Changing a nanobody against an ArsR/SmtB family transcription factor

The target is an ArsR/SmtB family transcription factor from Micrococcales, possibly just one domain of it: MPRYLRTSESDYVEDPIAALGNMLRANIIGYVRRHGPSRRGEIAAALDVGYPAVAKALRVLVDSGVLETQPAQPRQGQVVWYTVNQDVVSEMWMRLGDAIGEL

The starting nanobody, numbered sequentially along its chain, is: EVQLVESGGGLVQPGGSLRLSCAASGRISSSAVVGWFRQAPGKGRELVASIRWSSGSTYYPDSVEGRFTISRDNAKRMVYLQMNSLRAEDTAVYYCAAVQFDSSGRIVAYWGQGTQVTVSS

A model of the two together, with the target as the first chain:
């Protein structure tokens, strides 16, 4: 069975390394690492990317555990801050480095 | 900086078991992931298991499915690899590696010297 179980489409938890599926996701990780806790609007503005694309990418990164939100379970209308889980980034780096033969 | 020393390698018959140990000294960050890699003769090095130091969350590639178990003891600063049902193709030098962010905020890999595992009749 895969490490991240899939019980339904809405319950899917993406493998952290798979969350790096495109440059937008990578750029979001880099931005939040450089700037600390960040809001969606700040990220969208900084990367010059439309709100729907950033919102989708952030959802993927949170579902995979690469990012966390504060509050952890935000209600509609709450201000949401995104932070990076550093140990997840370390695992992603190790697994990617292994996959491409650099480790 | 972290320093890693592996032990527990040796000669074992097919179907046997070994437990490798990795002793860590220096500073292990809450951001650390520790992995076991192996390198068979004439082949590249490959990850066989990893564990996030703080949470204990583990990862295993398909090649070792169900036969290897990684664990850690934070207080003793030890990481272990339990290898069961060993096969000839598991013969390799096994390395412990830690990946973490250093004091400058850069991600760095630290490597042990390796321990030989030989599976042979």

All structures and changes in binding described here are a computational model's predictions, and none has been measured.

Round 1 applies A32N+F101L to the starting design, the first incumbent. The nanobody's A32, in CDR1, only grazes target D87, while F101, in CDR3, lies against target R33, Q86 and V89. The predicted effect is positive, and this variant becomes the incumbent. N32 makes no lasting contact, and L101 keeps only Q86. Elsewhere, binder S50 gains contact with target M94, S31 loses a backbone hydrogen bond to target S90, and F37 leaves target L103. A smaller side chain at 101 may let the nanobody settle differently, but this round cannot separate the two changes.

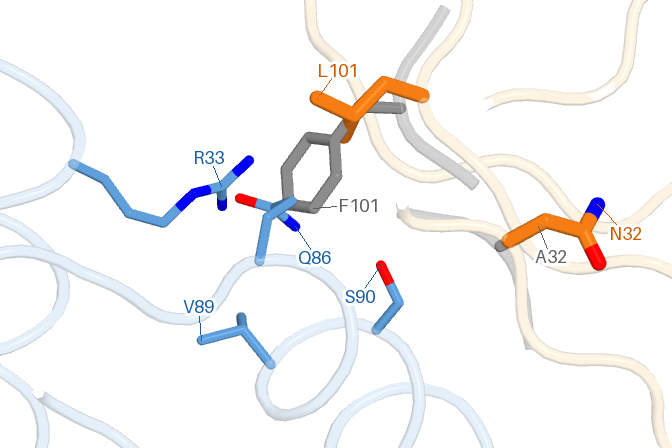
A32N+F101L, with old side chains in gray, new ones in orange, and target R33, Q86, V89 and S90 in blue. These views use one predicted model apiece and draw its polar contacts as dashes; the text counts only contacts that most of the models share.

Round 2 tries Y59R in CDR2, where the tyrosine rests against target R95. The variant ranks far worse and is dropped. The model cannot place it reliably on the target, so there are no new contacts to read. An aromatic ring can lie comfortably along an arginine side chain, and replacing it with a positive charge plausibly brings repulsion instead.

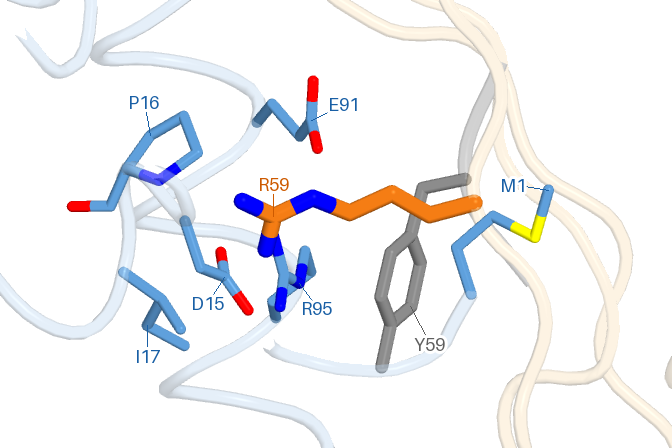
Y59R overlaid on the incumbent's pose, with target residues including P16, E91 and R95.

Round 3 combines V33I+R52N. In CDR1, V33 sits against S90, E91 and M94 on a target helix. In CDR2, R52 touches target D87 and V88 and forms a salt bridge with E91. The pair is predicted to destabilize the complex severely, and the incumbent stays. No dependable binding arrangement emerges. Asparagine is short and neutral, so it cannot replace the salt bridge, though crowding by the larger isoleucine could also contribute.

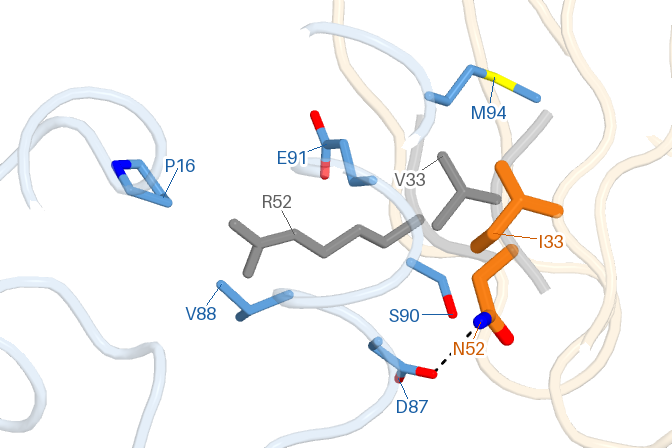
V33I+R52N, shown with target D87, V88, S90, E91 and M94.

Round 4 tests R52Y+T58M, replacing the same salt-bridging arginine along with a CDR2 threonine that has no persistent contact with the target. By the score, the result is far inferior, and it is set aside. The model is again unsure how the proteins meet. Losing the charge at 52 is the likelier cause, given that T58 lies outside the contact surface, but the pair does not prove it.

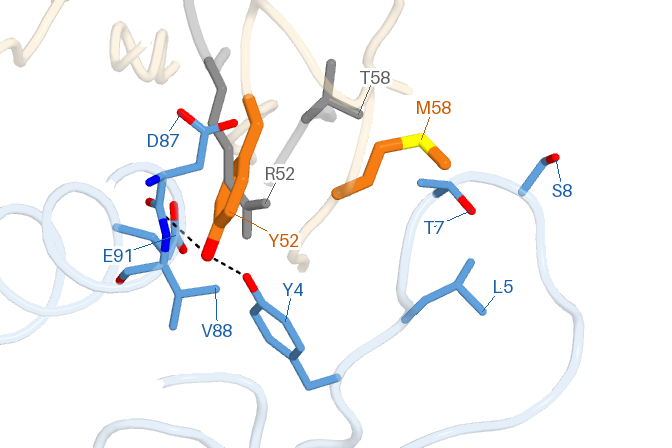
R52Y+T58M, with target residues including D87, V88 and E91.

In round 5, R52F alone puts an aromatic ring where the arginine meets target D87, V88 and E91. The predicted effect is strongly negative, so R52 is kept. The variant has no trustworthy placement on the target. Here a single change is responsible, which suggests that bulk and hydrophobic surface cannot stand in for a positive charge beside the acidic D87 and E91.

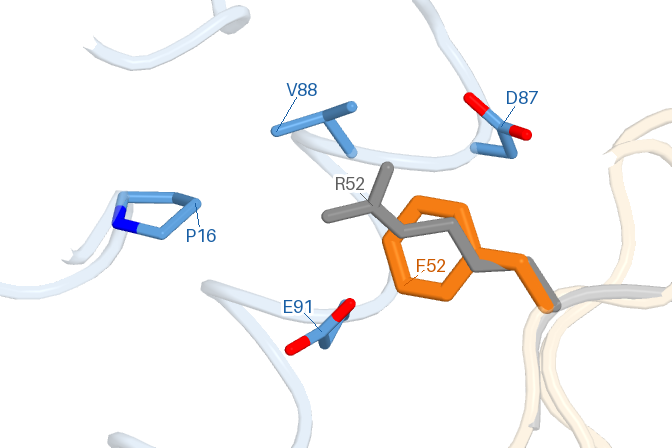
R52F overlaid on the incumbent's pose, with target P16, D87, V88 and E91.

Round 6 makes Q100A+L101F in CDR3. Q100 has no regular partner on the target, and L101 touches target Q86. This variant ranks worse, and the incumbent holds. A100 is no more engaged than the glutamine was, while the restored F101 reaches target R33 as well as Q86, and binder S31 recovers its backbone hydrogen bond to S90. Extra contacts evidently need not mean better predicted binding. The result fits a preference for leucine over phenylalanine at 101, although Q100A may share the cost.

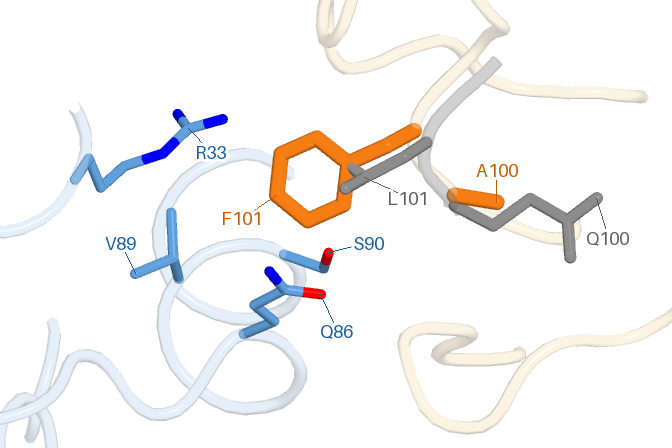
Q100A+L101F, shown with target R33, Q86, V89 and S90.

Round 7 pairs Y59W+V99R. Y59 lies along target R95, and V99, in CDR3, nestles against target S90, W93 and M94. The combination is predicted to destabilize the complex greatly and is discarded. It yields no reliable model of the interface. A long, charged arginine seems a poor match for the hydrophobic patch formed by W93 and M94, but the larger ring at 59 may also be hard to accommodate.

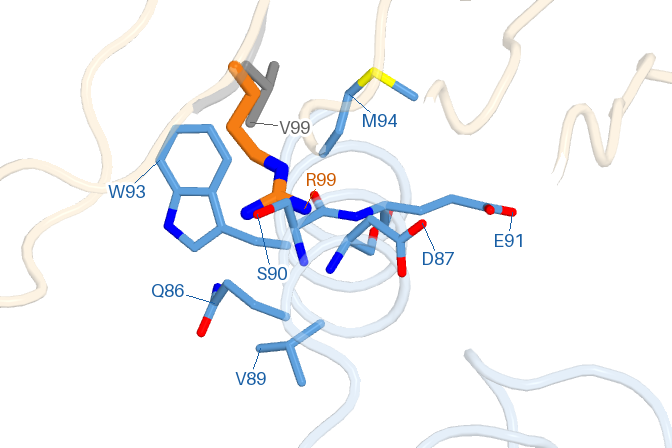
V99R overlaid on the incumbent's pose, with target residues including S90, W93 and M94.

Round 8 introduces Y59F+I107P, removing the hydroxyl from the ring beside target R95 and replacing a CDR3 isoleucine that leans on target W93. The variant is far inferior by the score and is not carried forward. F59 still touches R95 and P107 still touches W93, with only the contact between binder S50 and target M94 lost. The contacts do little to explain so large a drop. Proline may distort CDR3 by restricting its backbone, or the tyrosine hydroxyl may matter.

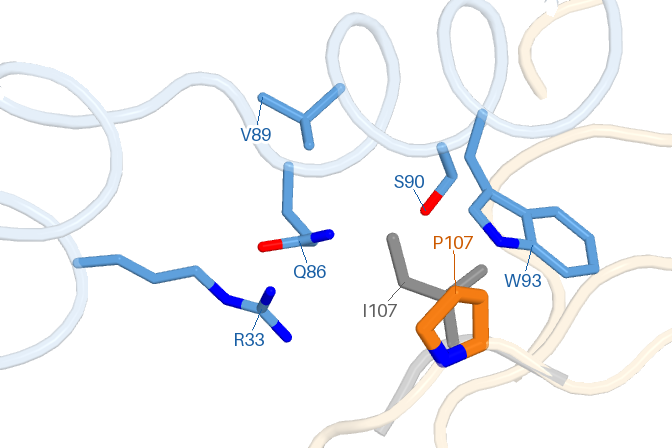
I107P, shown with target R33, Q86, V89, S90 and W93.

Round 9 makes V99I, adding one carbon to the valine that meets target S90, W93 and M94. The predicted effect is essentially neutral, and the incumbent retains valine. I99 touches the same target residues. The patch appears to have room for a slightly larger branched hydrophobic side chain without rewarding it.

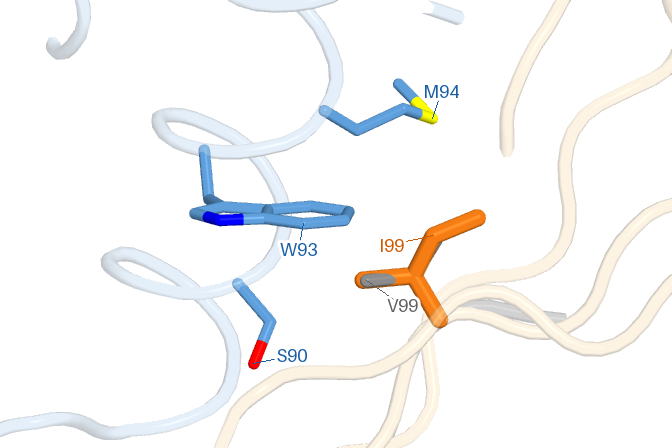
V99I, shown with target S90, W93 and M94.

Round 10 tries Y59E+G105N. Y59 contacts target R95, while G105, in CDR3, forms a backbone hydrogen bond with target R33. The pair ranks much worse and is rejected. N105 preserves that hydrogen bond, but E59 ends up near target E91, negative charge beside negative charge. Binder I107 gains contact with R33, and S50 loses M94. A glutamate might look like a natural partner for R95, yet repulsion from E91 and the loss of the ring probably outweigh any attraction. The share due to G105N is unknown.

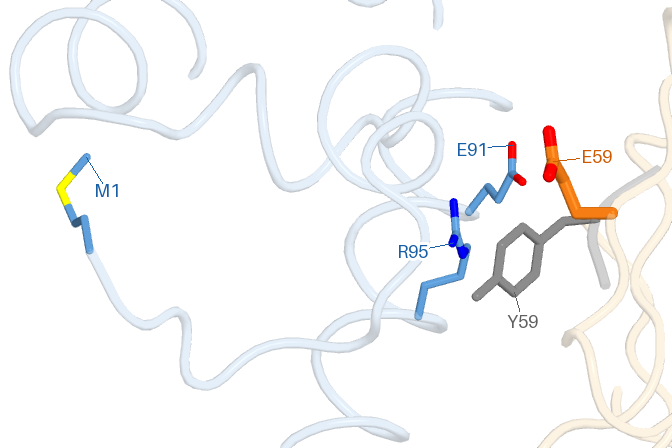
Y59E, shown with target M1, E91 and R95.

In round 11, L101Q swaps the leucine touching target Q86 for a polar side chain of similar size. The score puts the variant about level with the incumbent, which stays. Q101 keeps the Q86 contact, binder S31 regains its backbone hydrogen bond to target S90, and I107 picks up target V89. Position 101 seems not to need a hydrophobic residue, which is reasonable for one that faces a glutamine.

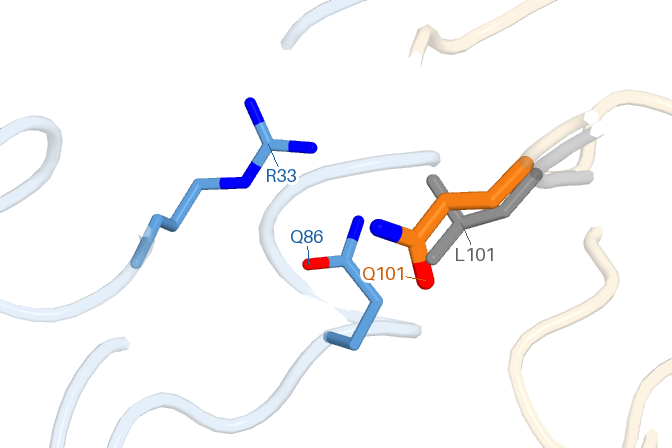
L101Q, shown with target R33 and Q86.

Round 12 makes N32A, returning a CDR1 residue with no lasting target contact to its original identity. The change is predicted to stabilize the complex, and the variant becomes the incumbent. A32 does not engage the target steadily either, so contacts do not explain the gain, and an effect on the shape of CDR1 is only a guess. The incumbent now differs from the start by F101L alone and ranks better than it, which credits the gain in round 1 to the leucine.

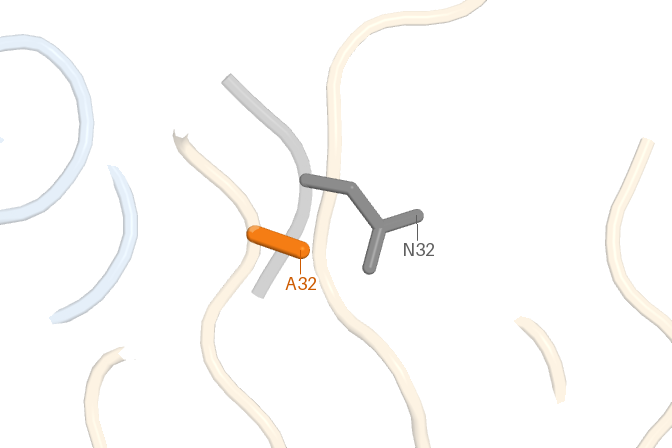
N32A, with no target residue near enough to be drawn.

Round 13 combines G35M+L101S. G35, in CDR1, just brushes target M94, and L101 lies against target Q86. The predicted effect is sharply negative, leaving the incumbent in place. The model finds no convincing way to seat this variant. Methionine may fill space that target M94 needs, since glycine has no side chain to get in the way. Serine could also be too short at 101, and neither change is tested alone.

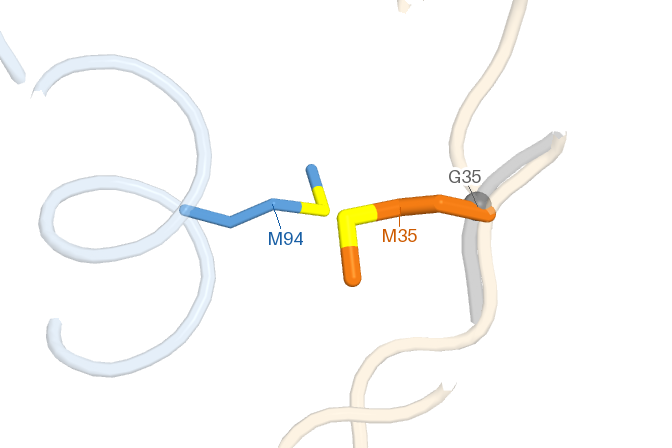
G35M overlaid on the incumbent's pose, with target M94.

Round 14 tests R52Y on its own, replacing the arginine that touches target D87 and V88 and pairs with E91. It is far inferior by the score, and the arginine remains. The bound arrangement is once more uncertain. Tyrosine can donate a hydrogen bond but carries no positive charge, so this result agrees with R52F in pointing to the salt bridge. It also suggests that R52Y was enough to cause the drop in round 4.

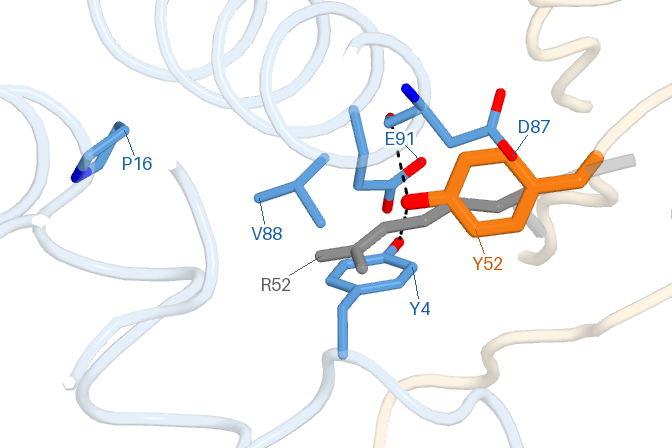
R52Y, shown with target Y4, P16, D87, V88 and E91.

Round 15 makes S31T in CDR1, where the serine contacts target Q86 and D87. The variant ranks about the same, and the incumbent is unchanged. T31 meets the same residues. Both side chains are small and bear a hydroxyl, which suits this polar spot, and the added methyl group appears to make little difference.

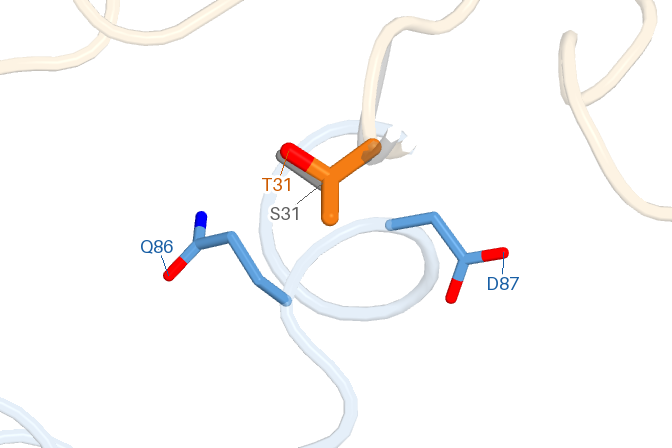
S31T, shown with target Q86 and D87.

Round 16 tries Y59N+G105Y, replacing the ring beside target R95 and the glycine whose backbone bonds to target R33. The pair is predicted to destabilize the complex heavily and is not kept. No well-defined interface results. Asparagine lacks the broad face that tyrosine offers R95, and a bulky residue at 105 may disturb CDR3, so either change could be responsible.

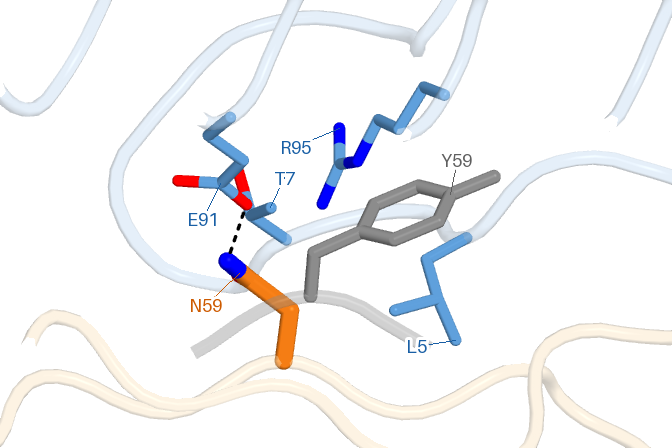
Y59N, shown with target L5, T7, E91 and R95.

The best design overall is the incumbent from round 12, carrying only F101L. It ranks better than the start, with moderate confidence in its predicted interface. Its sequence is: EVQLVESGGGLVQPGGSLRLSCAASGRISSSAVVGWFRQAPGKGRELVASIRWSSGSTYYPDSVEGRFTISRDNAKRMVYLQMNSLRAEDTAVYYCAAVQLDSSGRIVAYWGQGTQVTVSS

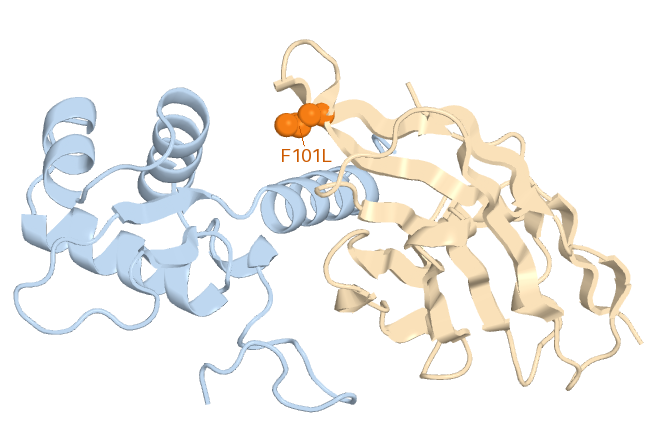
The whole final complex, with the target in pale blue, the nanobody in pale orange and the changed side chain, L101, as orange spheres.

The predictions favor a binder that covers the helical stretch from target Q86 to D98 and matches both its charged and hydrophobic parts. The clearest preference is for arginine at binder position 52, paired with target E91, since every variant without it ranks far worse. Tyrosine is favored at 59, against target R95. All its replacements fare badly too, though only arginine is tested alone.

Around target W93 and M94, the modelled interface relies on hydrophobic side chains: valine or isoleucine at binder position 99, together with V33, I107 and A109. Framework residues F37 and L47 lie against target M94 and D98, and W111 meets target L103. The framework contacts go untested, so their importance is inferred from the structure alone.

At the polar edge near target Q86, the predictions favor a medium-sized side chain at 101, with leucine ahead of phenylalanine and glutamine about equal to leucine. Serine or threonine serves at 31, and alanine is preferred to asparagine at 32. They argue against neutral residues at 52 and a charge of either sign at 59. On weaker evidence from paired changes, they also discourage arginine at 99, proline at 107, and bulky replacements for the glycines at 35 and 105.